Refining a nanobody against an HD domain, one substitution at a time

The target is an HD/PDEase domain-containing protein from Eubacteriales, and the binder is a nanobody. HD domains take their name from conserved histidine and aspartate residues that typically bind metal. Every structure and every binding outcome described here is a computational prediction, not a laboratory measurement.

Target sequence: MEMEQIMKQHRKMFQYVEEMLYSYDRRKGDKSKNKIEYDRYAHTLRVYQWMLRITRELKDDSLDVESLKIATIFHDVGYAVQGDEGHAKESAAICRDYLERRPYTPEQIDFICYLILEHPNKRLLHEKTTPLELVVLMEADMLDDTGAMGIVLDSWITSKEENPSFNEVCRHFEKYTYRHMKQMDFVTAPGKRFWHEKRTLVYEFLRQYRRDLGLMD
Starting nanobody: EVQLVESGGGLVQAGGSLRLSCAASGFTIKYQSMTWYRQAPGKEREWVAAIRNNGKISYADSVKGRFTISRDNSKNTVYLQMNSLKPEDTAVYYCNVRLSPGSSGPENYWGQGTQVTVSS

Predicted structure:
């Protein structure tokens, strides 16, 4: 299994992040609820794979892949403490605490925590001075919730709204998904190529779906 | 605007020491790989030392044990401490940063250089 082999290098870190994220769920006492909610650990694993795909294609010897791997493993762990806007700050704090007990240099820890802290700030993607490692983490994070995954996730979310219908799913795609995709931009050559593939799928899906609904010929 | 300004060069006798500075503006050096190069008359520019964004340091074989690269993030400045100088260290020394994220690809930024002359 490719994923098991990939995780072997940092298995203790993956296990720590998994335990942190699932420990939060247990503390909330949601045993009676259906576990259909968004799985942050599964998201972390998918983003880790996108990060690896991008780094392998970049083939840039100056890239600090080890710091990037660690930052990716921890990038969303802060959801165990604080959701939404605060998660990156909490993720960086958790990662710092973890690494300070181990033989990492203060400068490497600072860099990893910087990557985690700033990963939601997608405005930095186009700044000349943004480290390539942060660009890769941001691009990997952006790729996960798009394409086929984005179609399924958006459809699922819309079905739980007050008045679900096939037309409302289509409206959601037109109003939010399509607009969001038009605004997304990628800067690395592999990121652009992966994004093009994902974008092409969503456009073709939406075109056919609108036809099926009788909203176009 | 991205700028690099080197200083601290001069004339020194063999065995002496000099400390070069590279003051950066328009970006923070803390998260960038900063590099020193040198160029002697009639020769190609030669890589000397680097300090990476994660703090990892590397040196050309010709300067290992004699030169020390460091940085002060509060002053946004990179240093090159040069000890046990030899006449073959005579060159113009340049500071460099390579900035990568952008649709135009990687761009190198260079300072004006500072002359180091080592007399026998």

Residues are numbered sequentially along each chain, not by an antibody scheme. In the starting model, the nanobody sits over a patch of target helices and loops. From CDR1, Phe27 packs on the target's Thr129, Tyr31 on its Phe111 and Tyr114, and Lys30 on its Asp110, while Gln32 hydrogen-bonds to the backbone of Thr129. In CDR2, Arg52 bonds to the backbone of the target's Ser62, and Asn53 reaches Phe111 and Glu133. CDR3 lies along the target's 128–130 loop and adds a salt bridge from Arg98 to the target's Asp60. Each mutant below carries one new substitution on the current lead, and only a mutant with better predicted binding replaces that lead.

The first mutant changes Asn54 to Pro in CDR2. Asn54 hydrogen-bonds to the target's Asp64 and packs on Asp64 and Gln108. The mutant outperforms the starting design in silico and becomes the current lead. Pro54 gives up the hydrogen bond and packs on Glu107, and Asn53 loses its bond to Glu133. Elsewhere, Arg52 gains a salt bridge with Glu133 and Tyr31 a contact with Pro131, which may compensate.

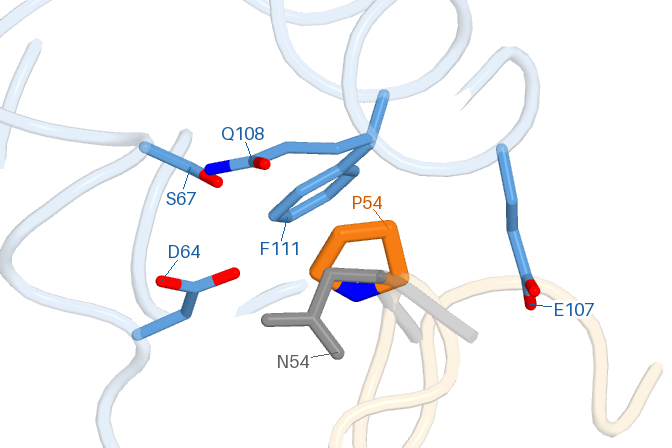
Asn54 to Pro, with the old side chain in gray, the new one in orange and the target's Asp64, Ser67, Glu107, Gln108 and Phe111 in blue. The close-ups each come from a single predicted structure, whose polar contacts are dashed; only those that persist from model to model count as bonds in the text.

Next comes Pro101 to Ala in CDR3. Pro101 makes only light contact with the target's Leu132, Val187 and Thr188. This mutant is a poorer predicted binder, so the lead stays as it was. The model gives no reliable placement for Ala101, and the contacts alone do not explain the loss.

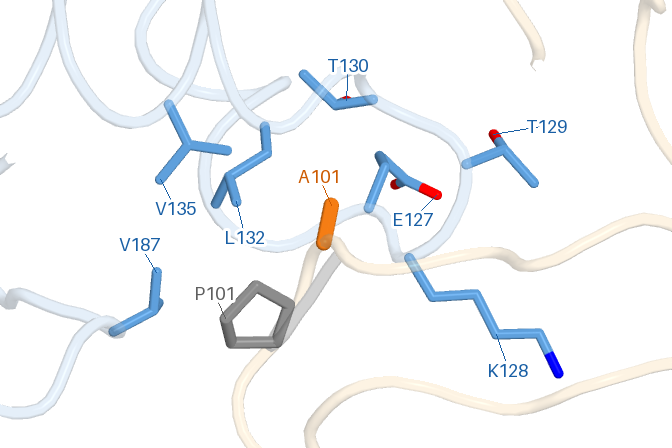
Pro101 to Ala, near the target's Leu132, Val135 and Val187 and its 127–130 loop.

Leu99 to Gly, also in CDR3, removes a bulky side chain that packs on the target's Lys128. Predicted binding is greatly improved, and the mutant becomes the current lead. Gly99 barely meets Lys128, but the binder's Val2 now packs there, and Gln32 and Ser100 pack on Thr129. There are costs: Tyr31 loses Pro131, and Arg52 loses its bonds to Ser62 and Glu133. Less bulk at 99 may let neighboring residues settle closer to the loop.

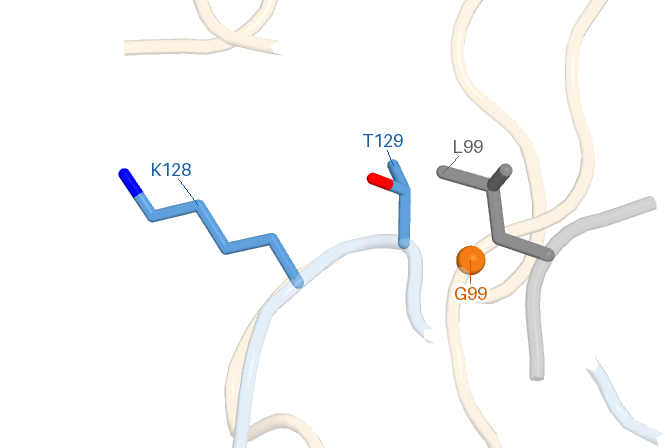
Leu99 to Gly, beside the target's Lys128 and Thr129.

At the far end of CDR3, the substitution is Tyr109 to His. Tyr109 packs on the target's Thr129. The change is predicted to be strongly damaging, and the lead is kept. His109 has no dependable modelled position; its smaller, more polar ring is probably a weaker partner for this spot.

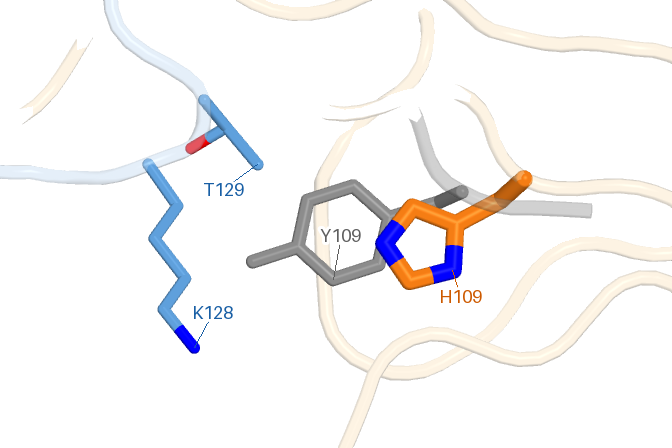
Tyr109 to His, beside the target's Lys128 and Thr129.

Ser100 to Ala tests a residue whose backbone hydrogen-bonds to the backbone of the target's Lys128, and which also packs on Thr129 and Thr130. The mutant underperforms the current lead by a wide margin in silico and is dropped. Ala100 keeps the backbone bond but loses the packing on both threonines, which suggests that the small polar hydroxyl group matters here.

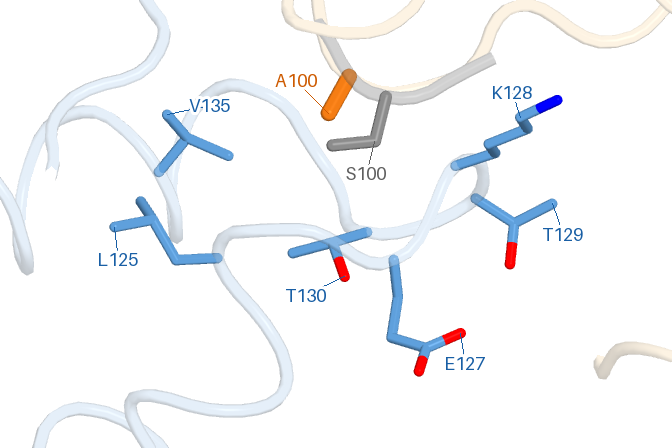
Ser100 to Ala, near the target's Leu125, Val135 and 127–130 loop.

Position 101 returns with Pro101 to Ile. In the current lead, Pro101 packs on the target's Leu132 and Val187. The substitution is expected to hurt binding badly, so proline stays. Ile101 cannot be placed with confidence. Since smaller alanine and bulkier isoleucine both fall short, proline's own size and shape may be what suits this greasy spot.

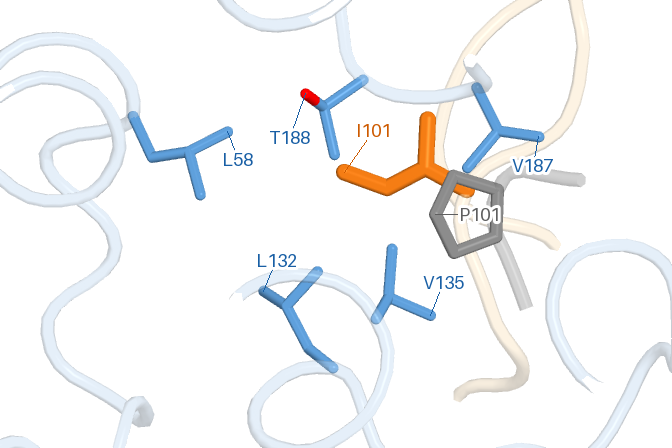
Pro101 to Ile, near the target's Leu58, Leu132, Val135, Val187 and Thr188.

In CDR1, Phe27 to His replaces a ring that packs on the target's Thr129. Predicted binding is sharply reduced, and the lead is unchanged. The model does not settle on a position for His27. Histidine is also aromatic, but it is more polar than phenylalanine, which may weaken the packing.

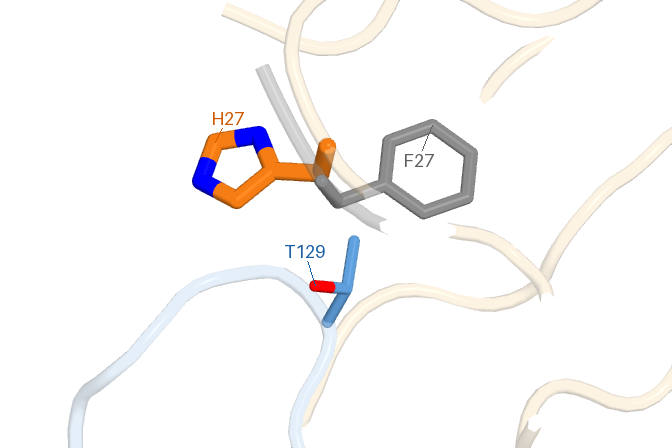
Phe27 to His, beside the target's Thr129.

Ser103 to Tyr puts a large aromatic side chain where a small one packs on the target's Lys128. The mutant is a far poorer predicted binder and is not carried forward. This is despite added contacts: Tyr103 packs on His126, Glu127 and Lys128, and the binder's Arg71 forms a salt bridge with Glu107. Pro101, however, loses its packing on Val187, so the bulk of tyrosine may disturb its neighbors.

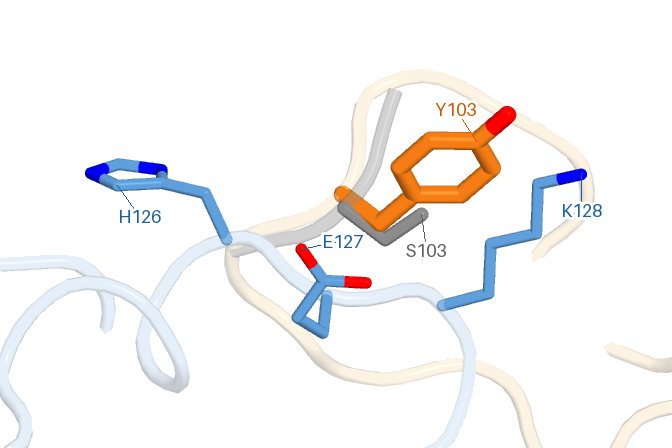
Ser103 to Tyr, beside the target's His126, Glu127 and Lys128.

Pro54 to Glu revisits CDR2, where the lead's proline packs on the target's Asp64, Gln108 and Phe111. The substitution is predicted to be highly damaging, and Pro54 remains. Glu54 has no trustworthy placement. Its negative charge would sit near the target's acidic Asp64 and Glu107, so repulsion is a likely cause.

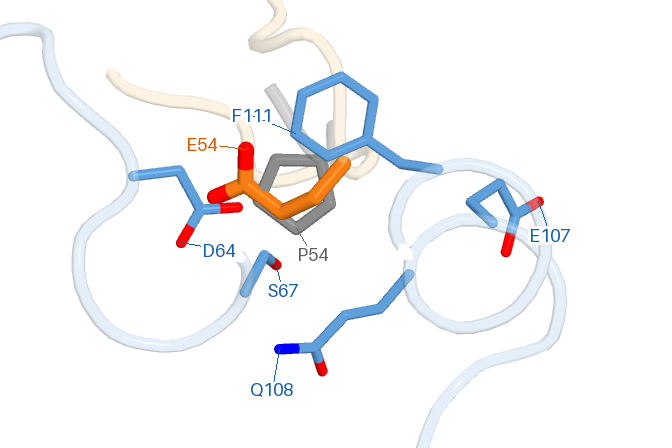
Pro54 to Glu, near the target's Asp64, Ser67, Glu107, Gln108 and Phe111.

Ser100 to Lys swaps the same small serine, with its backbone bond to Lys128 and its packing on Thr129 and Thr130, for a long, charged side chain. In silico, the mutant falls far behind the current lead and is set aside. No firm pose emerges for Lys100. Its positive charge close to the target's Lys128 is a plausible problem, as is its size.

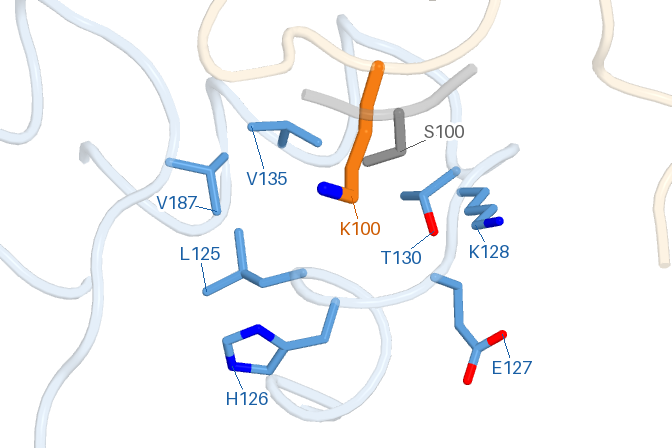
Ser100 to Lys, near the target's 125–128 stretch, Thr130, Val135 and Val187.

Tyr109 to Gly strips away the side chain that packs on the target's Thr129. Predicted binding is much reduced, and tyrosine is retained. The model is unsure where Gly109 lies, but glycine has no side chain to replace the lost aromatic surface.

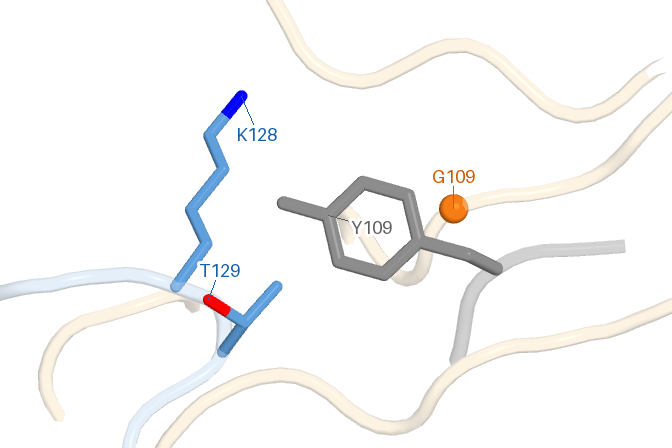
Tyr109 to Gly, beside the target's Lys128 and Thr129.

Phe27 to Glu again alters the residue that packs on the target's Thr129. The mutant is a poorer predicted binder than the current lead, which stands. Glu27 forms a hydrogen bond to Thr129 in place of the packing. That polar contact apparently does not make up for the lost hydrophobic surface.

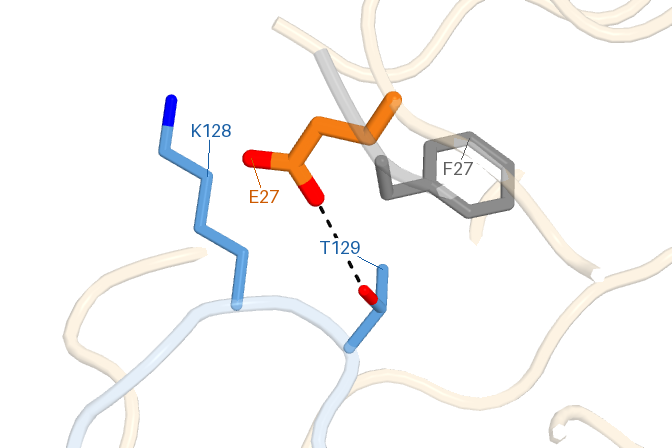
Phe27 to Glu, beside the target's Lys128 and Thr129.

Gly102 to Leu adds a side chain at a CDR3 residue whose backbone hydrogen-bonds to the target's His126. This substitution is expected to hurt severely, and glycine is kept. Leu102 has no well-defined pose; the extra bulk may be hard to fit while keeping that bond.

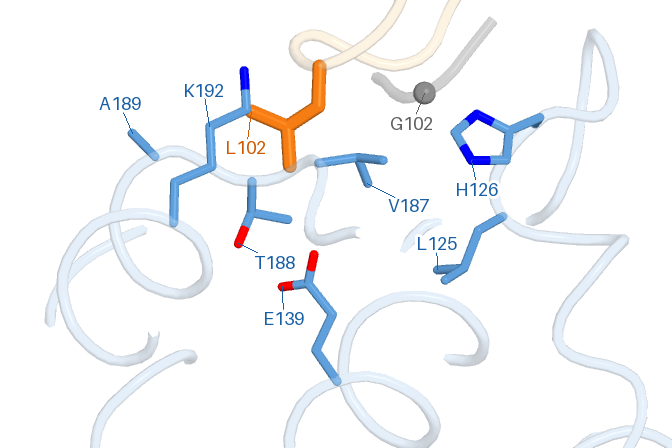
Gly102 to Leu, with the mutant laid onto the earlier design's pose, near the target's Leu125, His126, Glu139, Val187, Thr188, Ala189 and Lys192.

Gly99 to Asn gives a side chain back to position 99, where glycine only grazes the target's Lys128. The mutant underperforms in silico, and Gly99 is retained. Asn99 makes just slight contact with Lys128 and Thr129, so the added size seems to bring little in return.

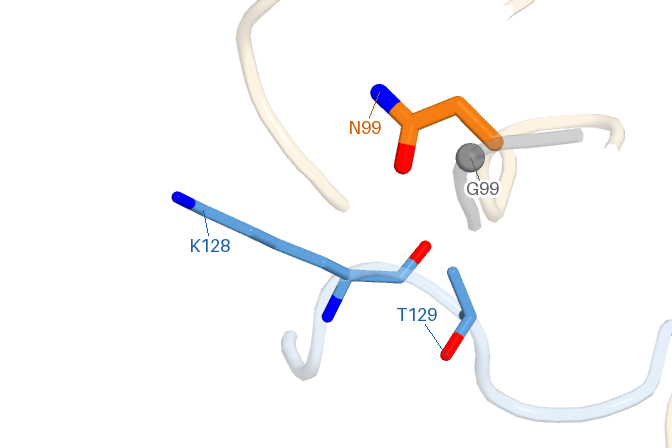
Gly99 to Asn, beside the target's Lys128 and Thr129.

Ser33 to Asn changes a CDR1 residue that has no steady contact with the target. The substitution is predicted to be advantageous, and the mutant becomes the current lead. Asn33 hydrogen-bonds to the backbone of the target's Ser62, and its larger polar side chain probably makes that reach possible.

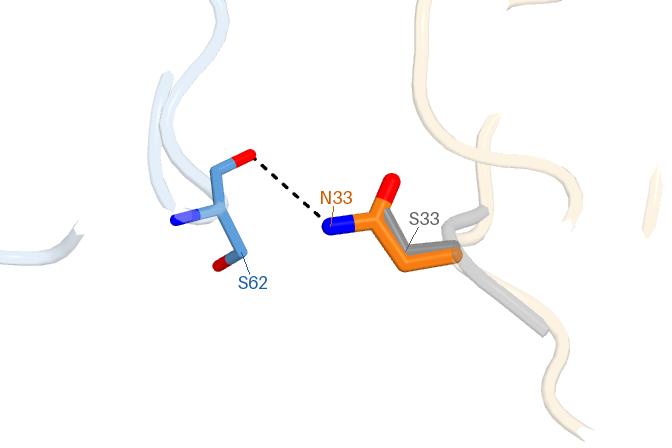
Ser33 to Asn, beside the target's Ser62.

Tyr31 to Gly removes the CDR1 ring that packs on the target's Phe111 and Tyr114. The mutant is a much poorer predicted binder, so Tyr31 stays. Gly31 is not confidently placed, and the loss of an aromatic side chain facing two aromatic target residues is the likely reason.

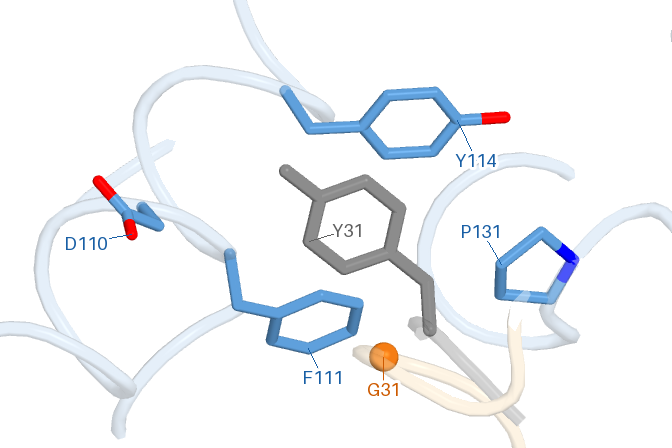
Tyr31 to Gly, near the target's Asp110, Phe111, Tyr114 and Pro131.

The overall best design therefore carries Asn54 to Pro, Leu99 to Gly and Ser33 to Asn. It is predicted to bind far better than the starting nanobody, though its modelled interface is only moderately confident.

Final nanobody: EVQLVESGGGLVQAGGSLRLSCAASGFTIKYQNMTWYRQAPGKEREWVAAIRNPGKISYADSVKGRFTISRDNSKNTVYLQMNSLKPEDTAVYYCNVRGSPGSSGPENYWGQGTQVTVSS

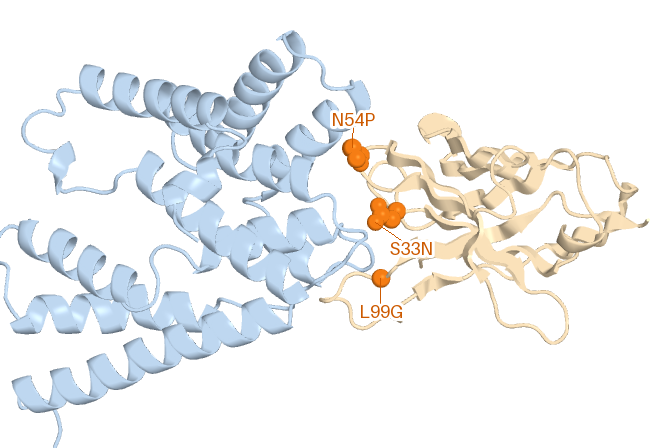
The whole final complex, with the target in pale blue, the binder in pale orange and the side chains that differ from the start as orange spheres.

For this target, the predictions favor a binder with hydrophobic or aromatic side chains at three places: Phe27 and Tyr109 against the target's Thr129, and Tyr31 against Phe111 and Tyr114. They favor proline at 54, with negative charge avoided near Asp64 and Glu107, and asparagine at 33 to bond with the backbone of Ser62. Along CDR3, they favor compact residues: glycine at 99 and 102, serine at 100 and 103, and proline at 101. Bulk is predicted to be costly at 99, 102 and 103, and at 100 even the loss of a hydroxyl group is. Gln32, Arg52, Asn53 and Arg98 also contact the target in the final model, but none was varied, so their importance remains untested.